Designing a minibinder against FabZ

The target is the beta-hydroxyacyl-(acyl-carrier-protein) dehydratase FabZ from Alphaproteobacteria: MRLEYFEMIDSVRLLDRAAGRIEALARVPMASPVFEGHFPGHPLVPGVLLTETMAQASGYLVLAHLDFARMPFLTGVDKARFRSFVGPGANLLVTAHLEHDGSGYAVTKAAISHDGKALCDAELRFRTMPFPDGLDAPMRERARTIGLFPDSAPAEREP

The starting design is a minibinder of 63 residues: NEIYSYEVGNIKDVEFELKEDMDIVAHMFEKEDGTVTVRYKYVPKDLTEEELEEEYEELVEEQ

The two are predicted to dock like this:
Amino acid sequence: MRLEYFEMIDSVRLLDRAAGRIEALARVPMASPVFEGHFPGHPLVPGVLLTETMAQASGYLVLAHLDFARMPFLTGVDKARFRSFVGPGANLLVTAHLEHDGSGYAVTKAAISHDGKALCDAELRFRTMPFPDGLDAPMRERARTIGLFPDSAPAEREP
Amino acid sequence: NEIYSYEVGNIKDVEFELKEDMDIVAHMFEKEDGTVTVRYKYVPKDLTEEELEEEYEELVEEQ
């Protein structure tokens, strides 16, 4: 998780395409330029970055559901609840469930937890559009790097 | 409780401050002109599901 570069997702733990569900992992860094401003002496992940984290996990779920035919762009957040803040070193579980896909829109329900405690949840709305020029290859490479597809992820490399 | 409402140019620019003894319920949506309307309020942590749903409905009412 690199907050200043908006890289929220470290890895995908589970993608269930039939159930329309994703589980992703993210570790909050011990240090970040974001914490220098939010807040001095009290480093906390801003709520906007928790929302972005849910949006990225949901976006990968939607991409996988569409087989990368279209790119999802976040257009709304509904029924959002923010319960507690999170600071440096936290291990986050990010989950999303596909609620709707059709007519150029997708809707997910997403949540973040830490140590089994719910931090936030929301319903996210996306507009799905053709990929902007040159975006599909980088997005596919990032999906591979985080292990979005189970068959592409190296499960065993031990001697 | 008091509803806070404002507009921003991008959904990534939404800001609100968490309180230790309260939760935040929020609604954020993009209008046709591309601006994002944000509405939120602080709620008690011990709401029932019905009470929480009422808080969500109140948040978007009159829109």

The site centres on an exposed strand of FabZ and the loop after it, from L74 to F85. The binder lays its second strand alongside, with I24, A26, M28 and E30 making backbone hydrogen bonds to target F82, A80, V77 and T75. A binder loop brings F16 and L18 against target F82, while binder D23 and K45 meet target R81 and R83. From the binder's helix, E53 and Y56 reach target K79.

All structures and changes in binding described here are computed, not measured. Each mutant is built on and compared with the parent, meaning the best design so far.

1. In the F16I mutant, predicted recognition of FabZ is far poorer than in the parent. Binder F16 rests against target F82, and with isoleucine there the binder has no reliable placement. Isoleucine is still hydrophobic, which suggests that the reach or flat face of the ring matters.

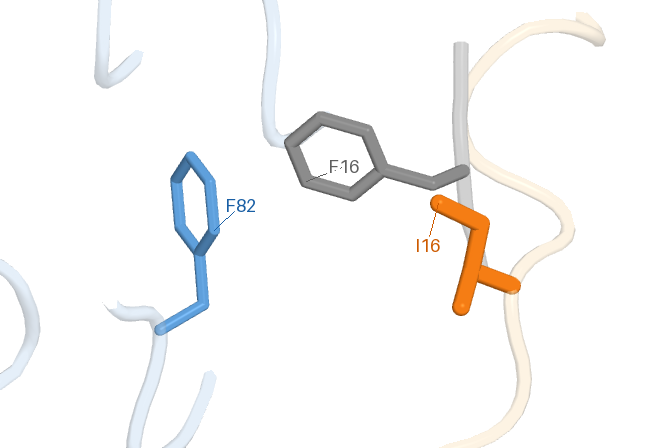
F16I beside target F82, with the old side chain in gray, the new one in orange and the target in blue. In every panel, a dashed line is a polar contact in that particular model; the description keeps to bonds found in a majority of the models.

2. Introducing I11N/D13W/V14S lowers the binder's predicted affinity. In the parent's loop, I11 lies against target L74, while D13 and V14 graze target V48. The mutant gives no trustworthy complex. Putting polar side chains beside these greasy residues may be the cost, but the bulky tryptophan could also contribute.

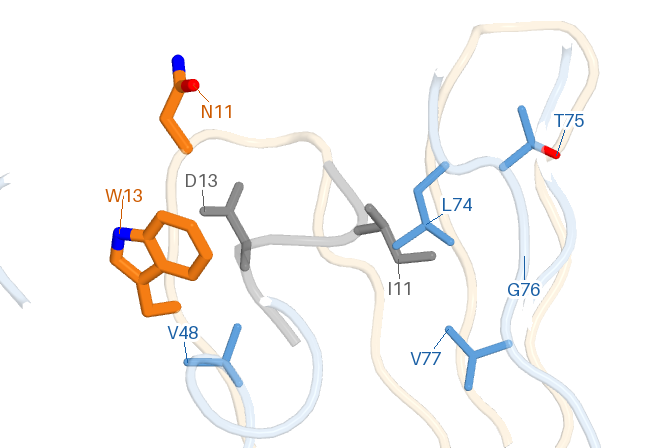
D13W and I11N, overlaid on the parent's pose, near target V48 and L74 to V77.

3. With D23T/E30R/K45L in place, the binder is expected to bind far worse, and its position on FabZ becomes uncertain. Binder D23 normally forms a salt bridge with target R81, binder K45 hydrogen-bonds to target R81 and R83, and binder E30 pairs with target T75. Both ends of the strand pairing are altered at once, so the loss cannot be assigned to either.

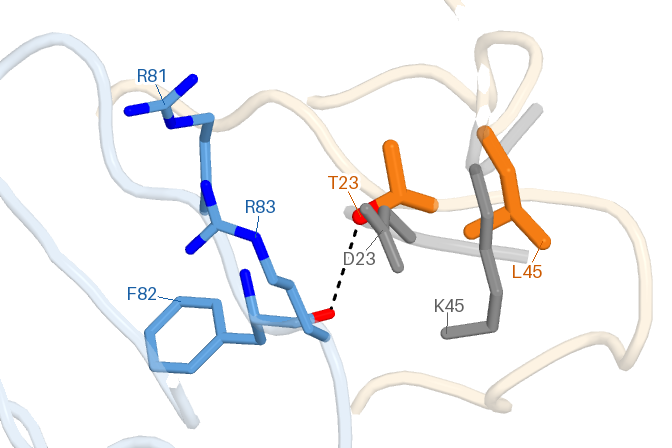
D23T and K45L beside target R81, F82 and R83.

4. For Y56T, the prediction is that binding worsens. Y56 extends from the binder's helix to lie along target K79 and hydrogen-bond to its backbone. Threonine also has a hydroxyl but is probably too short to do either job, and no convincing bound arrangement emerges.

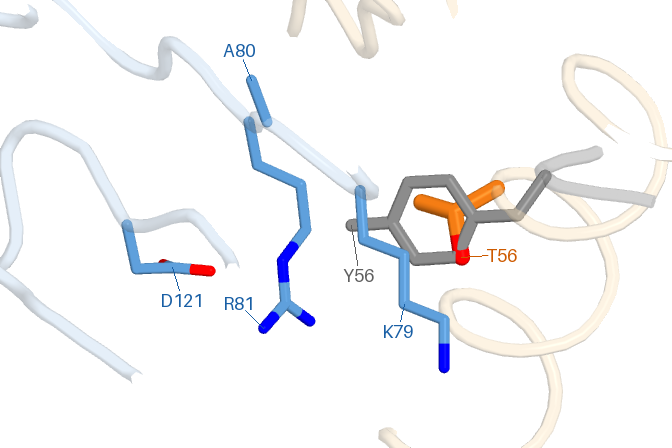
Y56T with target K79, A80, R81 and D121.

5. There is reason to expect that D23Y makes binding much weaker. The aspartate on the binder's second strand sits against target R81 and R83, forming a salt bridge with R81. The tyrosine mutant cannot be placed with confidence. A small, negatively charged side chain seems to suit these arginines better than a large neutral ring.

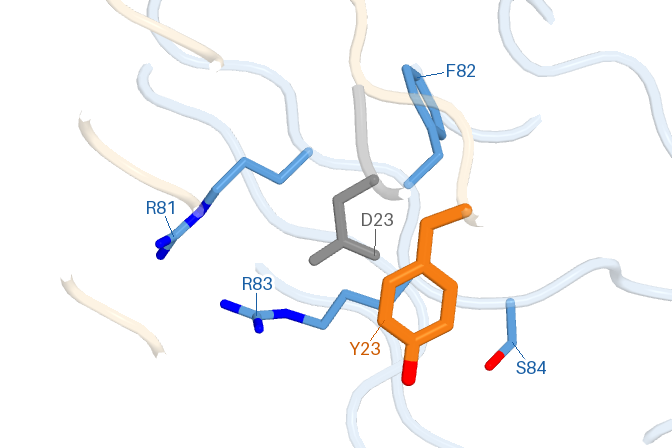
D23Y next to target R81 to S84.

6. In the L18Q mutant, modelled recognition falls far below the parent's. L18, in the binder's loop, nestles against target F82, S84 and F85, whereas glutamine leaves the complex poorly defined. A polar amide is probably a bad trade for leucine beside two aromatic rings.

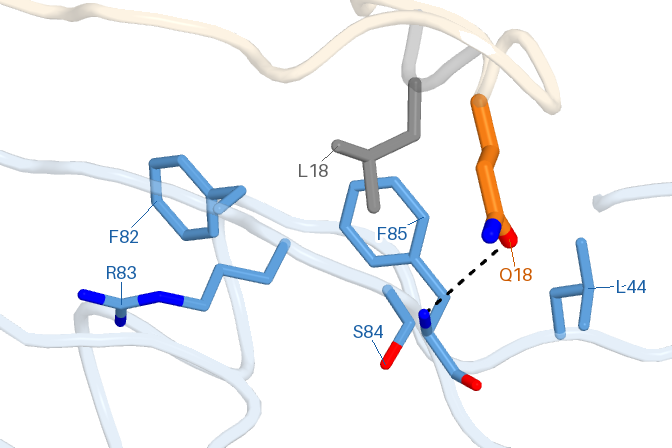
L18Q among target L44 and F82 to F85.

7. Introducing E30L raises the binder's predicted affinity. This strand position keeps its backbone hydrogen bond and contact with target T75, and leucine also reaches target L74. Nearby, binder M28 gains contact with target T51. A nonpolar side chain appears to fit this end of the site better than a charged one, and E30L is carried forward.

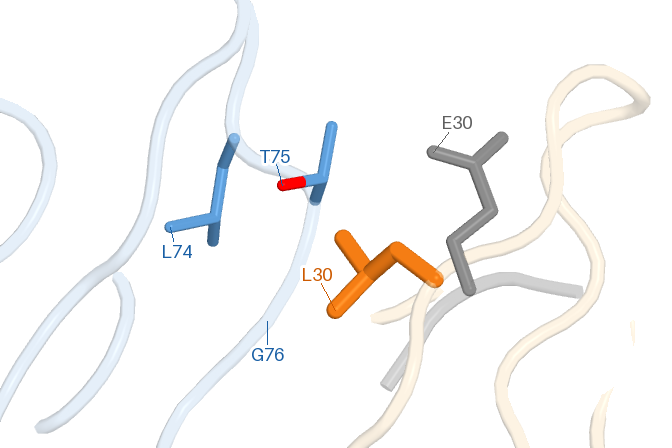
E30L beside target L74, T75 and G76, with the earlier binder overlaid on the new pose.

8. With I24V/H27A/L30E in place, the binder is predicted to bind worse. V24 keeps isoleucine's contacts with target F82, but A27 loses the hydrogen bond to target D78, and E30 lets go of target L74. Among other shifts, binder M28 leaves target T51. Undoing E30L probably explains some of the decline, though the other substitutions may add to it.

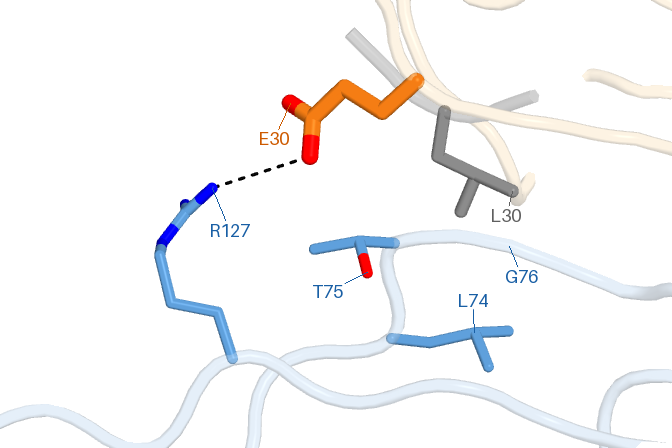
L30E with target L74, T75, G76 and R127.

9. For I11V, the computed result is weaker binding. In this parent, loop residue I11 only brushes target V48, E52 and L74, and the shorter valine brushes V48 alone. Farther off, binder L18 trades target F82 for R83, binder D23 fits less closely against target R81, and binder Y56 gains a hydrogen bond to target D78. These mixed shifts offer no clear cause.

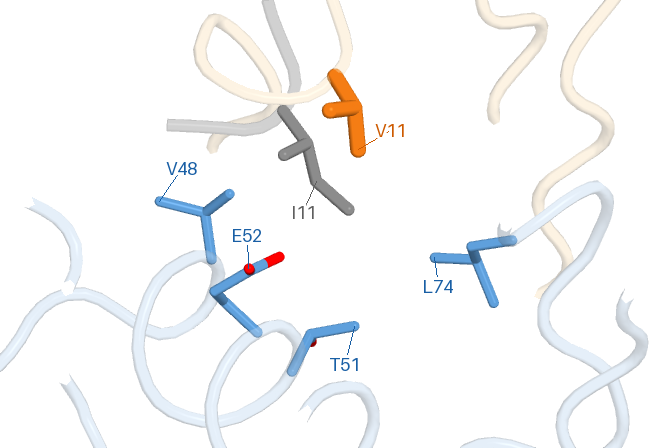
I11V near target V48, T51, E52 and L74.

10. L18F can be expected to make binding weaker. Phenylalanine keeps the leucine's contacts with target F82, S84 and F85 and adds R83, so the contacts do not explain the result. Touching more of the target need not mean fitting it better.

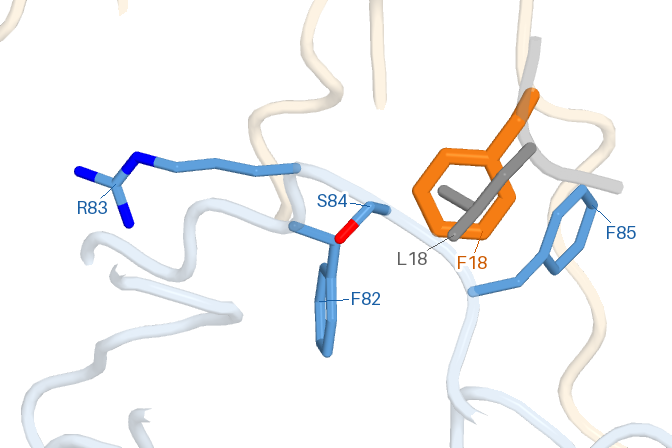
L18F against target F82, R83, S84 and F85.

11. In the F16Q/H27L/K45D mutant, predicted recognition is far poorer than in the parent, and no dependable complex emerges. The substitutions remove the ring that lies on target G47 and F82, remove the histidine that bonds to target D78, and reverse a charge beside target R81 and R83. The F16I result makes the lost ring a suspect, without clearing the other two.

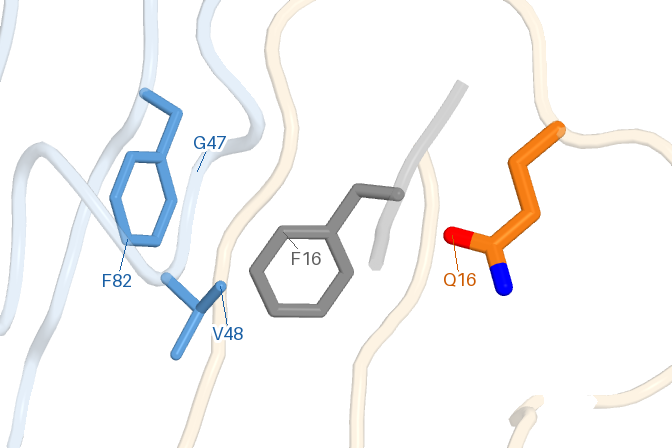
F16Q, overlaid on the parent's pose, with target G47, V48 and F82.

12. Introducing L18D/D23K/V25G sharply lowers modelled affinity and leaves the binder without a settled position. An acid replaces the leucine beside target F82 and F85, and a positive charge replaces the salt-bridge partner of target R81. Binder V25 only skims target A80 and R81, but glycine tends to destabilize strands. Any of the three could be harmful.

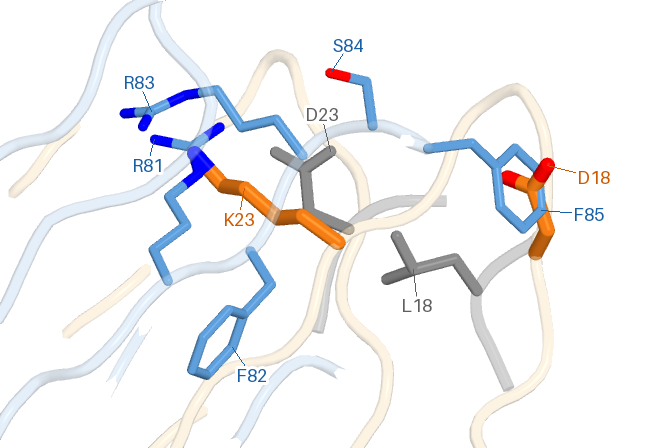
D23K and L18D, overlaid on the parent's pose, along target R81 to F85.

13. With K12Y in place, the binder is expected to bind far worse. Loop residue K12 forms a salt bridge with target E52 in the starting design, but in this parent it merely grazes target V48. Tyrosine reaches target F6, binder L18 slips from target F82 to R83, and new polar contacts form with target R83 and D78. Nothing here clearly accounts for so large a drop.

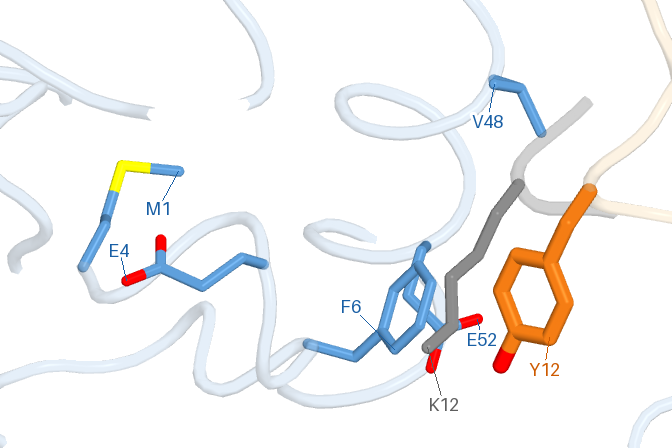
K12Y with target M1, E4, F6, V48 and E52.

14. For K12S/V36W/E62N, the prediction is that binding improves. V36, on the binder's third strand, has no lasting contact with FabZ, whereas tryptophan covers target L74, T75 and G76. S12 meets target F6, and binder position 62 stays out of the interface. Binder L18, M28 and L30 lose contact with target F82, T51 and L74, respectively. The tryptophan's reach is an attractive explanation, but it is not tested alone. All three substitutions pass into the parent.

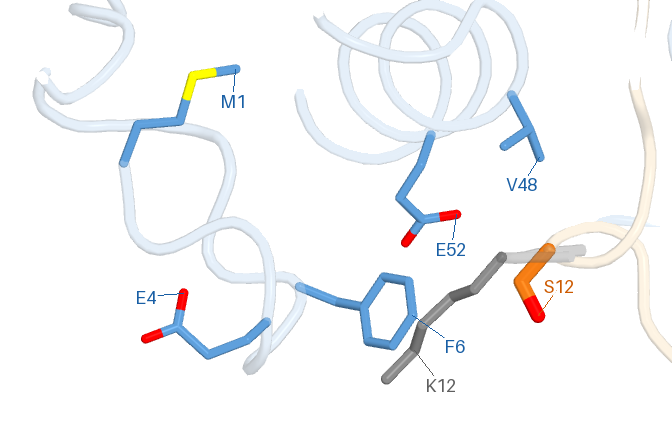
K12S with target M1, E4, F6, V48 and E52.

15. There is reason to expect that D23I/M28E/Y56F makes binding much weaker. I23 touches target R83 but loses the salt bridge to R81. E28 stays paired with target V77 but gives up methionine's contact with target F82. F56 spreads over target K79 to R81, yet lacks the hydroxyl to bond with the K79 backbone. A new salt bridge from binder E49 to target R81 apparently cannot make up for these losses.

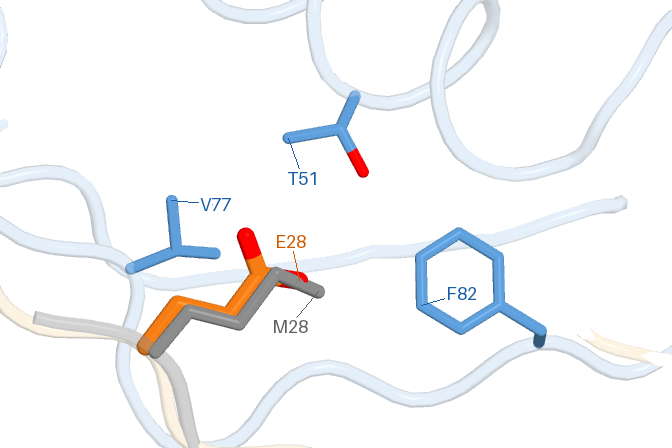
M28E among target T51, V77 and F82.

16. In the S12E/D23Y/L30F mutant, computed recognition is far poorer than in the parent. The original residues touch target F6, the R81 and R83 pair, and T75, respectively, and the mutant's placement is too uncertain to show what replaces those contacts. D23Y is damaging by itself in the starting design and may well be so here.

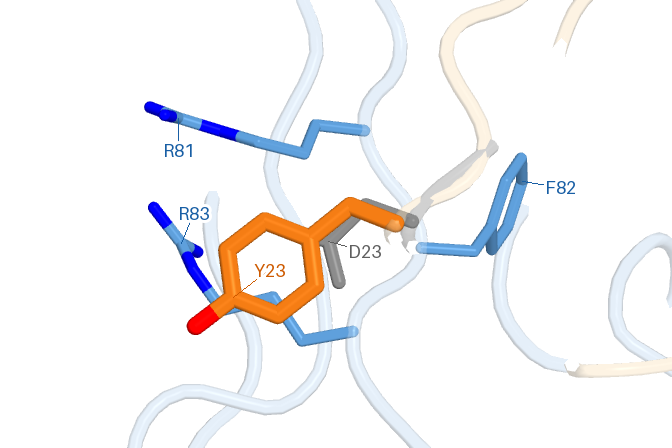
D23Y beside target R81, F82 and R83.

17. Introducing L18F/H27N/V60K raises predicted affinity, and this mutant becomes the parent. On the binder's helix, V60 hardly reaches target D78, but lysine lies against it and forms a salt bridge. N27 gives up histidine's hydrogen bond to that same aspartate. F18 contacts target S84 and F85 while losing R83, and binder M28 regains target T51. Since L18F alone is unfavorable in an earlier parent, the salt bridge is a plausible source of the gain, though its effect is not isolated.

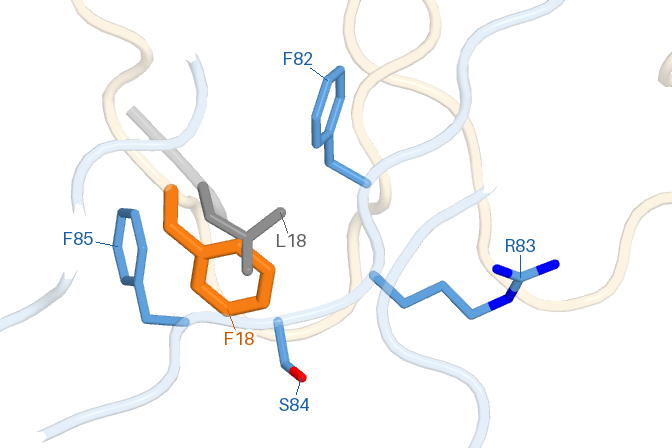
L18F beside target F82 to F85.

18. With D23Y/N27V/W36F in place, the binder is predicted to bind worse. Y23 still lies against target R81 and R83 but makes no salt bridge, and binder K45 loses its hydrogen bonds to both. The smaller F36 covers target L74 and T75 but not G76. Gains such as V27 against target D78 and binder F18 against target F82 seem insufficient to compensate.

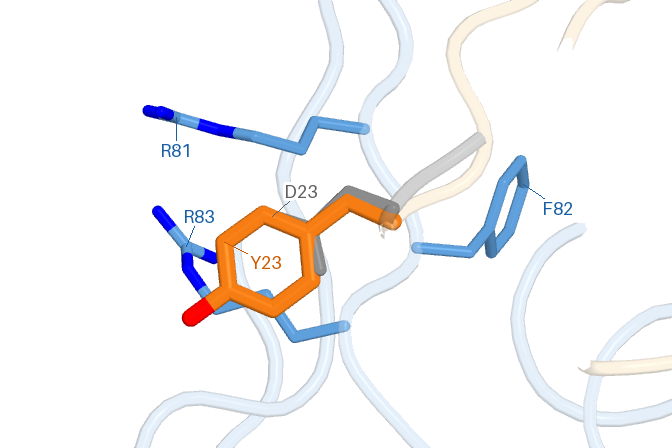
D23Y with target R81, F82 and R83.

The best design overall is mutant 17, which carries K12S/L18F/H27N/E30L/V36W/V60K/E62N. Its interface is modelled with confidence, and it is predicted to bind far better than the starting design.

Its sequence is: NEIYSYEVGNISDVEFEFKEDMDIVANMFLKEDGTWTVRYKYVPKDLTEEELEEEYEELKENQ

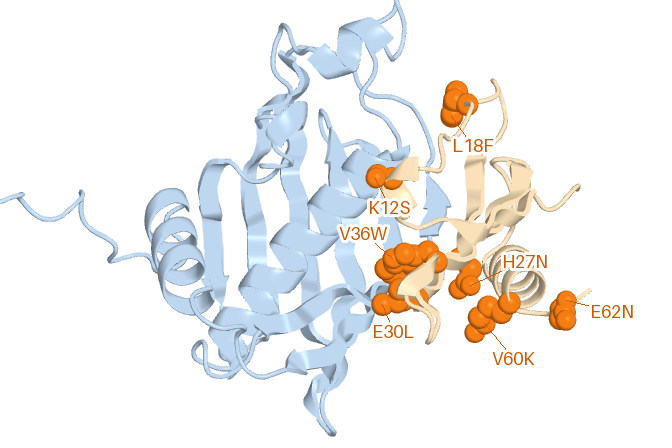
The final complex, with FabZ in pale blue, the binder in pale orange and the side chains that differ from the start as orange spheres.

The predictions favor a binder that pairs a strand with target T75 to F82 and surrounds that pairing with nonpolar side chains. Target F82 is a focal point, met by binder F16, I24 and M28, and the ring at position 16 is preferred even to isoleucine. Binder position 18 should be hydrophobic to suit target F85, with leucine ahead of phenylalanine in the only direct comparison. Near target L74 to G76, leucine beats glutamate at binder position 30, and tryptophan at 36 adds coverage, though it is supported only as part of a group.

The charged parts of the site call for complementary partners. The predictions favor binder D23 against target R81 and R83, with binder K45 close by, and binder Y56 along target K79. Binder K60 opposite target D78 also looks useful, again as part of a group. The changes to avoid are removing the acid at binder position 23, placing polar residues at 16 or 18, and shortening Y56 to threonine. The lightly engaged part of the binder's loop deserves care too, since I11V and K12Y each weaken predicted binding from positions that scarcely touch FabZ in their parent.